The surface covered by the binder consisted mainly of two helical stretches and an adjoining loop. It belonged to a sporulation initiation factor Spo0A C-terminal domain-containing protein from Eubacteriales, and the binder was a nanobody. All structures and binding outcomes here came from computation rather than measurement.

Target sequence: MDAEKYIVTKAMLQLGFTPGYNGFFFLRDAVLTTLRDPETLTLITKLIYAPLAKAYGTTAENIEKSIRKAASAVWNRNGGSEKTIAVLNSEYKYSDARPENRELISLICRFVEQAGETFDTDIRSRV

Starting nanobody: DVQLQASGGGSVQAGGSLRLSCVASQNVSDLISMGWYRQVPGSQRERVALIFFGVIRYAGSVEGRFTISRDNAKNSIYLQMNNLKPEDSAVYYCRAFLDRPYWGQGTQVTVSS

Residues were numbered sequentially along each chain, without an antibody numbering scheme. Each step introduced one or more mutations into the template, the best design so far, and was judged against it.

When Gly54Asp was introduced in the first step, tighter binding was predicted. The CDR2 glycine had made no consistent contact, whereas aspartate lay against target Tyr6 and hydrogen-bonded to it, a natural pairing of carboxylate and phenolic hydroxyl. This probably outweighed the loss of packing between binder Ser33 and target Ala115. The variant became the template.

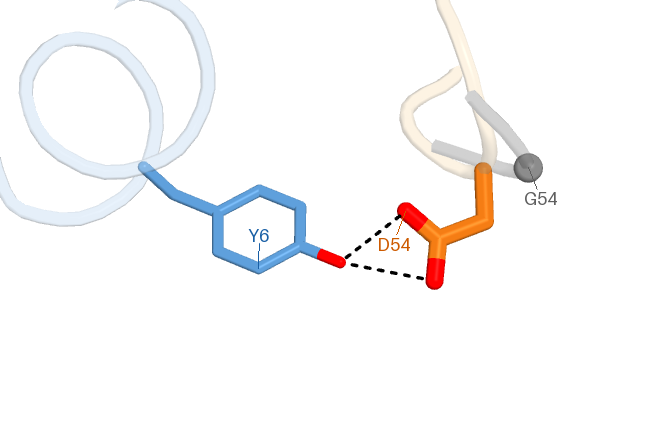
Gly54Asp beside target Tyr6, with the old residue in gray, the new side chain in orange and the target in blue. Here and below, any dashes link polar atoms that lie close in one sampled model; some don't hold up in repeat predictions, and the text doesn't count them.

For Phe53Asp, the computed verdict was unfavorable. The CDR2 phenylalanine had rested against target Lys10 and Gln14. Aspartate formed a salt bridge with Lys10 and a hydrogen bond with Tyr6, but left Gln14. These polar bonds apparently could not replace the ring's broad packing surface, and Phe53 stayed.

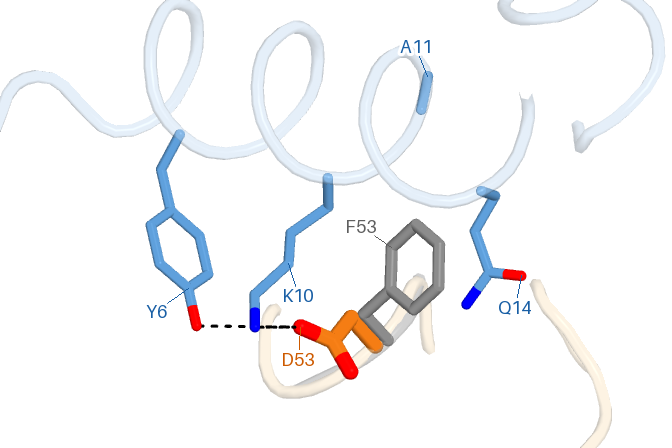
Phe53Asp with target Tyr6, Lys10, Ala11 and Gln14.

With Arg95Pro applied, predicted binding was greatly reduced. Arg95, in CDR3, had hydrogen-bonded to the backbone of target Gln114, and the variant could not be placed reliably on the target. Proline cannot donate that bond and may also have distorted the base of the loop.

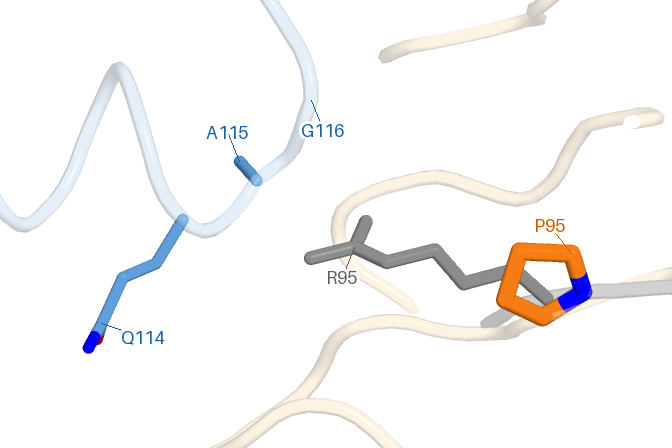
Arg95Pro overlaid on the template's pose, with target Gln114, Ala115 and Gly116.

The Phe52Met variant showed improved binding in the model. The CDR2 ring had contacted target Ile7, Ala115 and Glu117; methionine kept Ile7 and Ala115 and exchanged Glu117 for Val112. A flexible, nonpolar chain probably fitted this largely hydrophobic site better than a rigid ring, and Met52 entered the template.

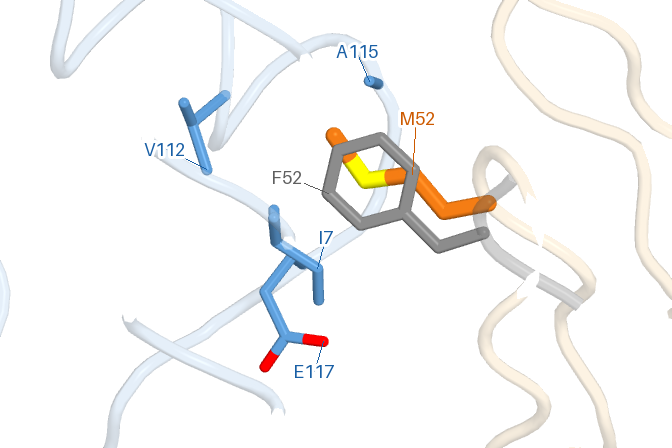
Phe52Met with target Ile7, Val112, Ala115 and Glu117.

When Phe97Ile was tested, it came out far behind the template in predicted binding. Phe97, in CDR3, had covered target Phe111, Gln114 and Ala115, and its replacement left the binding arrangement uncertain. Although also hydrophobic, the shorter, branched isoleucine presumably lacked the ring's reach and flat face.

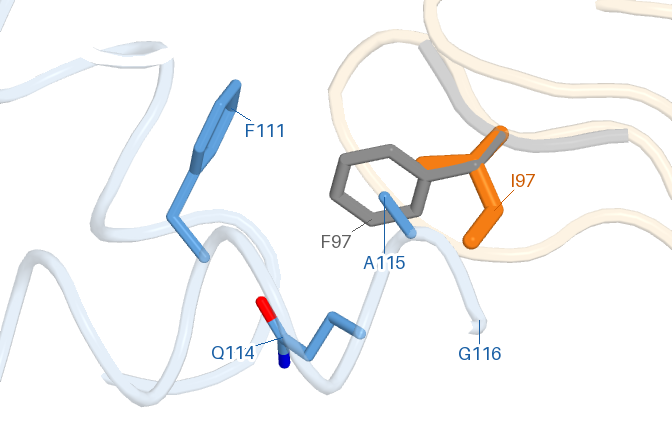
Phe97Ile overlaid on the template's pose, with target Phe111, Gln114, Ala115 and Gly116.

Leu50Asp had a much lower predicted affinity than the template. The CDR2 leucine had lain against target Gly116, which aspartate only grazed. The nanobody shifted: its Ile51 and Asp54 met target Val127, its Ile56 bonded to the backbone of target Ser125, and its Arg57 lost the salt bridge to target Glu117. A carboxylate was probably unwelcome so near that acidic loop residue.

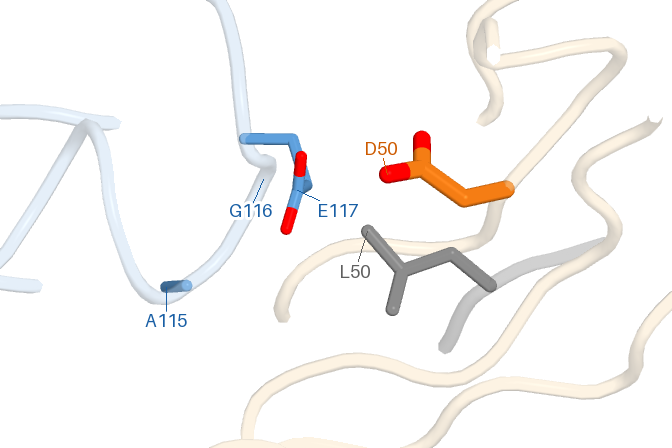
Leu50Asp with target Ala115, Gly116 and Glu117.

Introducing Phe53Ser + Asp54Asn + Arg95Leu gave far looser predicted binding, with no dependable model of the complex. In the template, Phe53 now rested on target Lys10 and Ala11, Asp54 bonded to Tyr6, and Arg95 bonded to the Gln114 backbone. The step removed a ring, a negative charge and a hydrogen-bond donor together, so their separate costs were unknown.

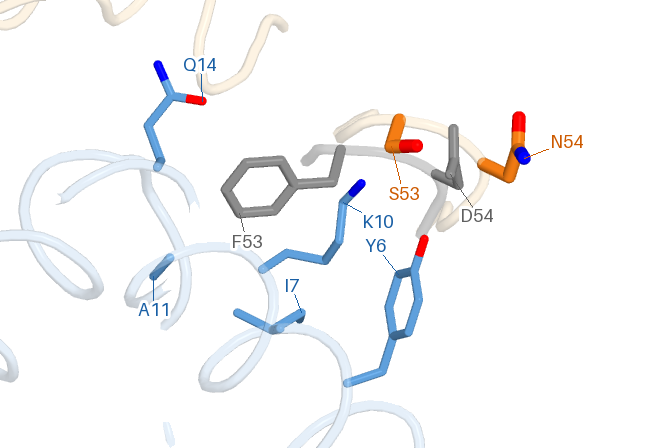
Phe53Ser and Asp54Asn overlaid on the template's pose, with target Tyr6, Ile7, Lys10, Ala11 and Gln14.

For Met52Trp, the prediction was strongly unfavorable. Tryptophan kept methionine's contacts with target Ile7, Val112 and Ala115 and added Gly116 and Phe119. Meanwhile, binder Arg57 switched its salt bridge from target Glu117 to Asp120. The bulky indole may have disturbed the fit against the loop, despite touching more of it. Met52 was retained.

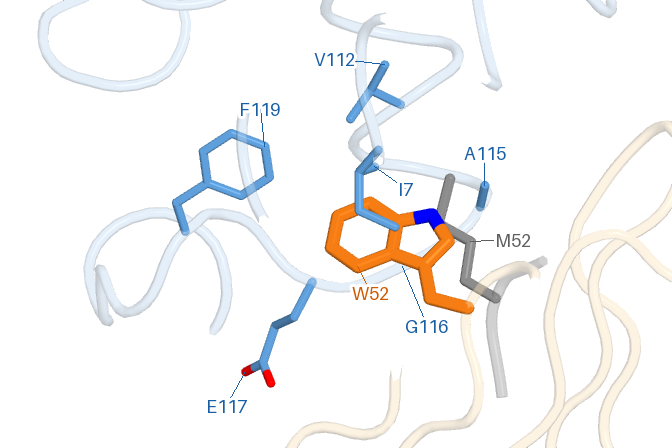
Met52Trp with target Ile7, Val112, Ala115, Gly116, Glu117 and Phe119.

With Ser33Asp + Arg57Met + Asp99Thr applied, expected binding fell sharply, and no trustworthy placement emerged. Ser33, in CDR1, had hydrogen-bonded to the backbone of target Ala115; Arg57, in CDR2, had paired with Glu117; and Asp99, in CDR3, had only brushed Val87 and Ser90. Losing the hydroxyl or the salt bridge could have explained the decline, but the step did not separate the mutations.

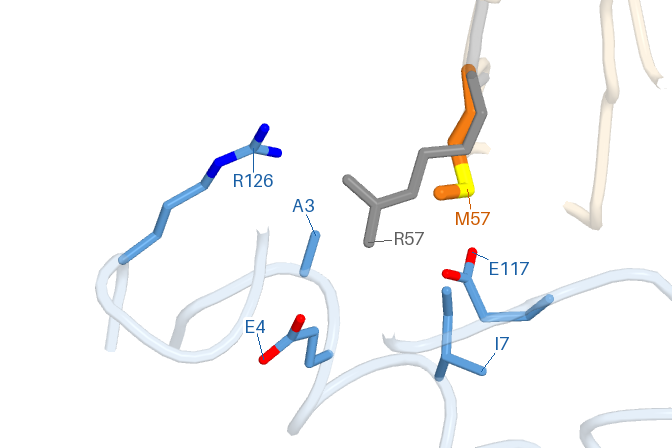
Arg57Met overlaid on the template's pose, with target Ala3, Glu4, Ile7, Glu117 and Arg126.

The Ser33Tyr variant showed greatly reduced binding in the calculation, and its position on the target was uncertain. Tyrosine retains a hydroxyl but holds it at the far end of a large ring. It was probably too long to reproduce serine's close bond to the target Ala115 backbone.

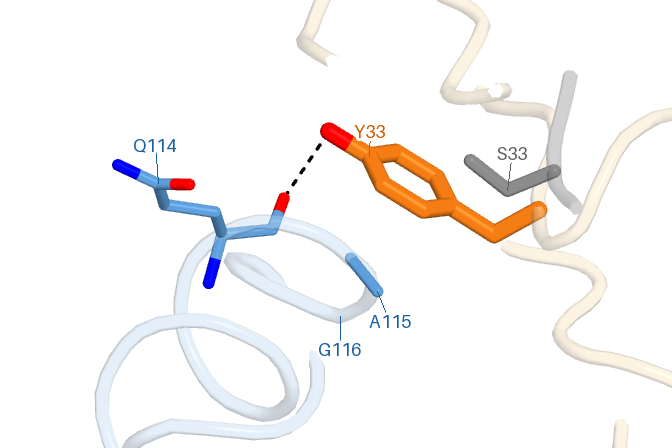
Ser33Tyr with target Gln114, Ala115 and Gly116.

When Ile32Val + Met52Leu + Asp99Asn was tested, it came out ahead in predicted binding. Val32, in CDR1, preserved isoleucine's contacts with target Gln14 and Phe111. Leu52 kept Ile7 but traded Val112 and Ala115 for Glu117. Asn99 remained peripheral, skimming Ala86 instead of Val87 and Ser90. These contacts did not clearly explain the gain, and no single mutation could be credited. All three passed into the template.

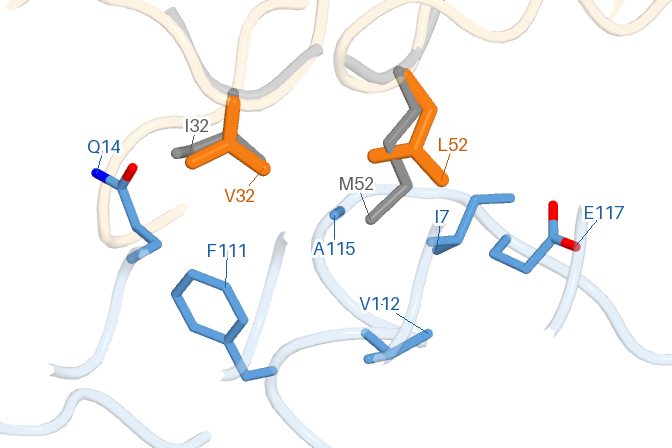
Met52Leu and Ile32Val with target Ile7, Gln14, Phe111, Val112, Ala115 and Glu117.

Val32Thr + Ser33Ala + Phe53Leu had a far lower computed affinity and yielded no reliable complex. The step added polarity where valine had met target Gln14 and Phe111, removed the hydroxyl beside the Ala115 backbone, and took the ring from Lys10 and Ala11. Any of these changes might have contributed.

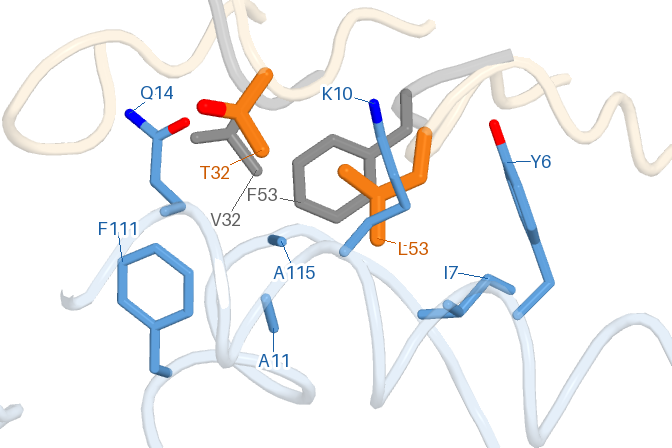
Phe53Leu and Val32Thr overlaid on the template's pose, with target Tyr6, Ile7, Lys10, Ala11, Gln14, Phe111 and Ala115.

Introducing Phe53Glu + Arg57Lys + Phe97Tyr led to much looser predicted binding, without a credible docking arrangement. Glutamate replaced the ring over target Lys10 and Ala11, lysine changed the shape of the charge facing Glu117, and tyrosine added a hydroxyl near Phe111, Gln114 and Ala115. The result echoed Phe53Asp, but could not show whether the two conservative mutations were tolerable alone.

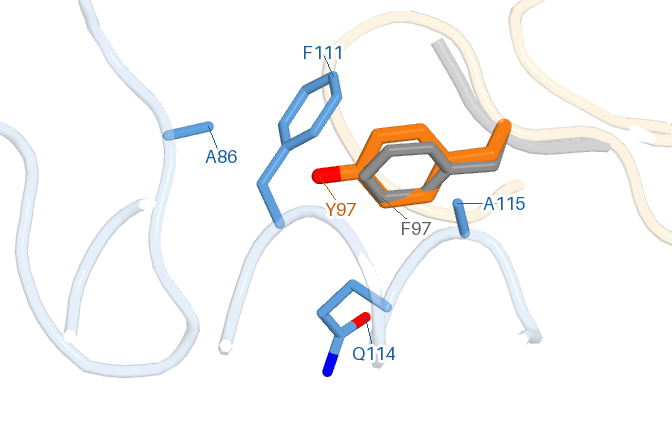
Phe97Tyr overlaid on the template's pose, with target Ala86, Phe111, Gln114 and Ala115.

For Leu52Tyr, the computed verdict was strongly unfavorable. Tyrosine retained leucine's contacts with target Ile7 and Glu117, added Val112 and Ala115, and hydrogen-bonded to the Val112 backbone. The contacts alone did not account for the decline; as with tryptophan, the ring may have been too bulky.

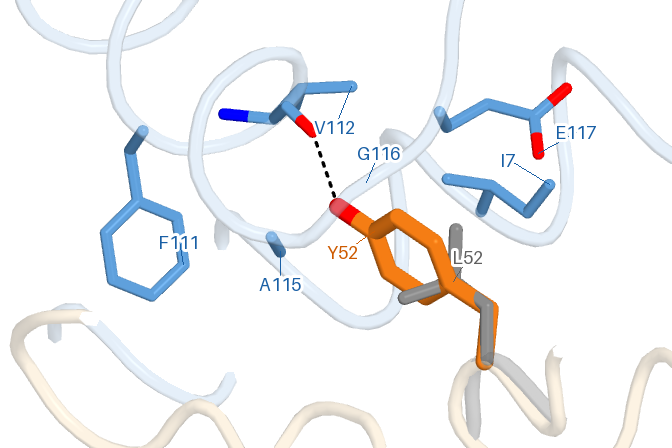
Leu52Tyr with target Ile7, Phe111, Val112, Ala115, Gly116 and Glu117.

With Leu52Phe applied, predicted binding was reduced, though less severely than with tyrosine. The restored starting residue touched target Val112, Ala115 and Gly116 as well as Ile7 and Glu117. Having lost to both methionine and leucine, phenylalanine supported the inference that this site preferred an aliphatic chain.

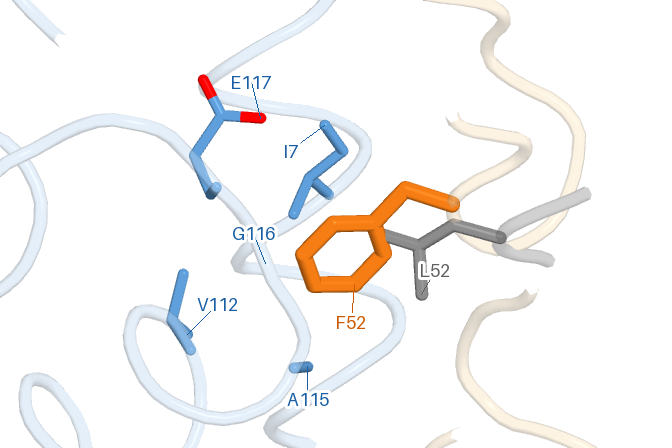
Leu52Phe with target Ile7, Val112, Ala115, Gly116 and Glu117.

The Leu52Lys variant showed greatly reduced binding in the model and could not be positioned with confidence. Leucine's neighbor on the target, Glu117, might have offered lysine a salt bridge, but placing a charge beside Ile7 probably cost more. Flexibility alone seemed insufficient, and Leu52 stayed.

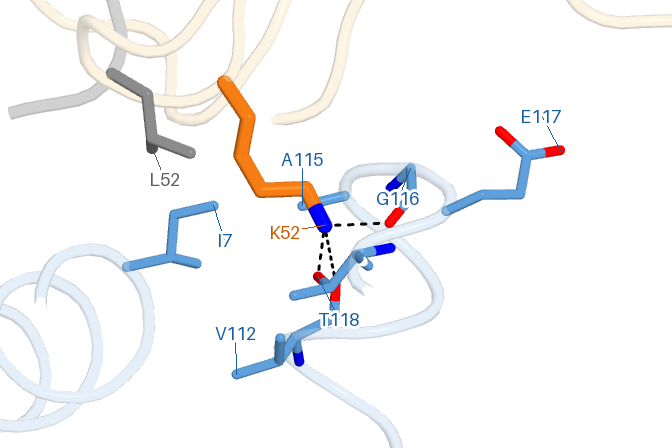
Leu52Lys overlaid near target Ile7, Val112, Ala115, Gly116, Glu117 and Thr118.

The best design was therefore the template from the eleventh step, which differed from the start by Ile32Val + Phe52Leu + Gly54Asp + Asp99Asn. Its interface was modelled with confidence, and its predicted binding was far better than that of the starting nanobody.

Final nanobody: DVQLQASGGGSVQAGGSLRLSCVASQNVSDLVSMGWYRQVPGSQRERVALILFDVIRYAGSVEGRFTISRDNAKNSIYLQMNNLKPEDSAVYYCRAFLNRPYWGQGTQVTVSS

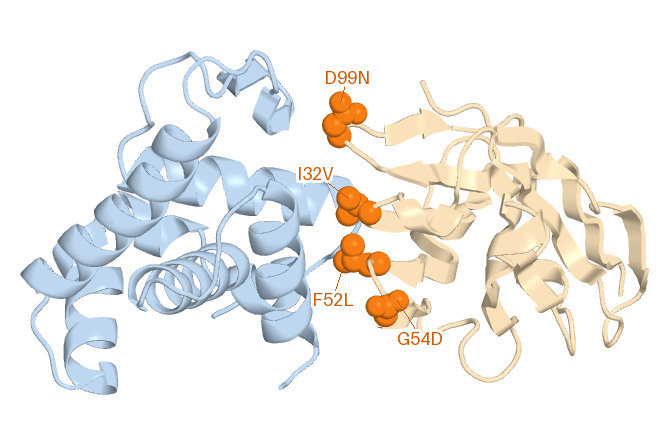
The whole final complex, with the target in pale blue, the binder in pale orange and the side chains that differ from the start as orange spheres.

Along the target's N-terminal helix, the predictions favored a medium-sized, nonpolar, aliphatic residue at binder position 52 against Ile7, phenylalanine at 53 over Lys10 and Ala11, and aspartate at 54 bonded to Tyr6. At the other helix and its loop, they favored phenylalanine at 97 over Phe111, leucine at 50 against Gly116, and the small Ser33 and long Arg95 bonded to the target backbone.

Valine or isoleucine served at binder position 32, while position 99 lay at the margin. Binder Arg57 paired with target Glu117, although it was never varied alone. Binder Val55, against Tyr6 and Ile7, and framework Arg47, bonded to the Gly116 backbone, were never varied at all.

The predictions argued against rings or lysine at binder position 52, aspartate at 50 or 53, tyrosine at 33, proline at 95 and isoleucine at 97. Side chains whose size and polarity suited their sites were favored over those that merely made more contacts.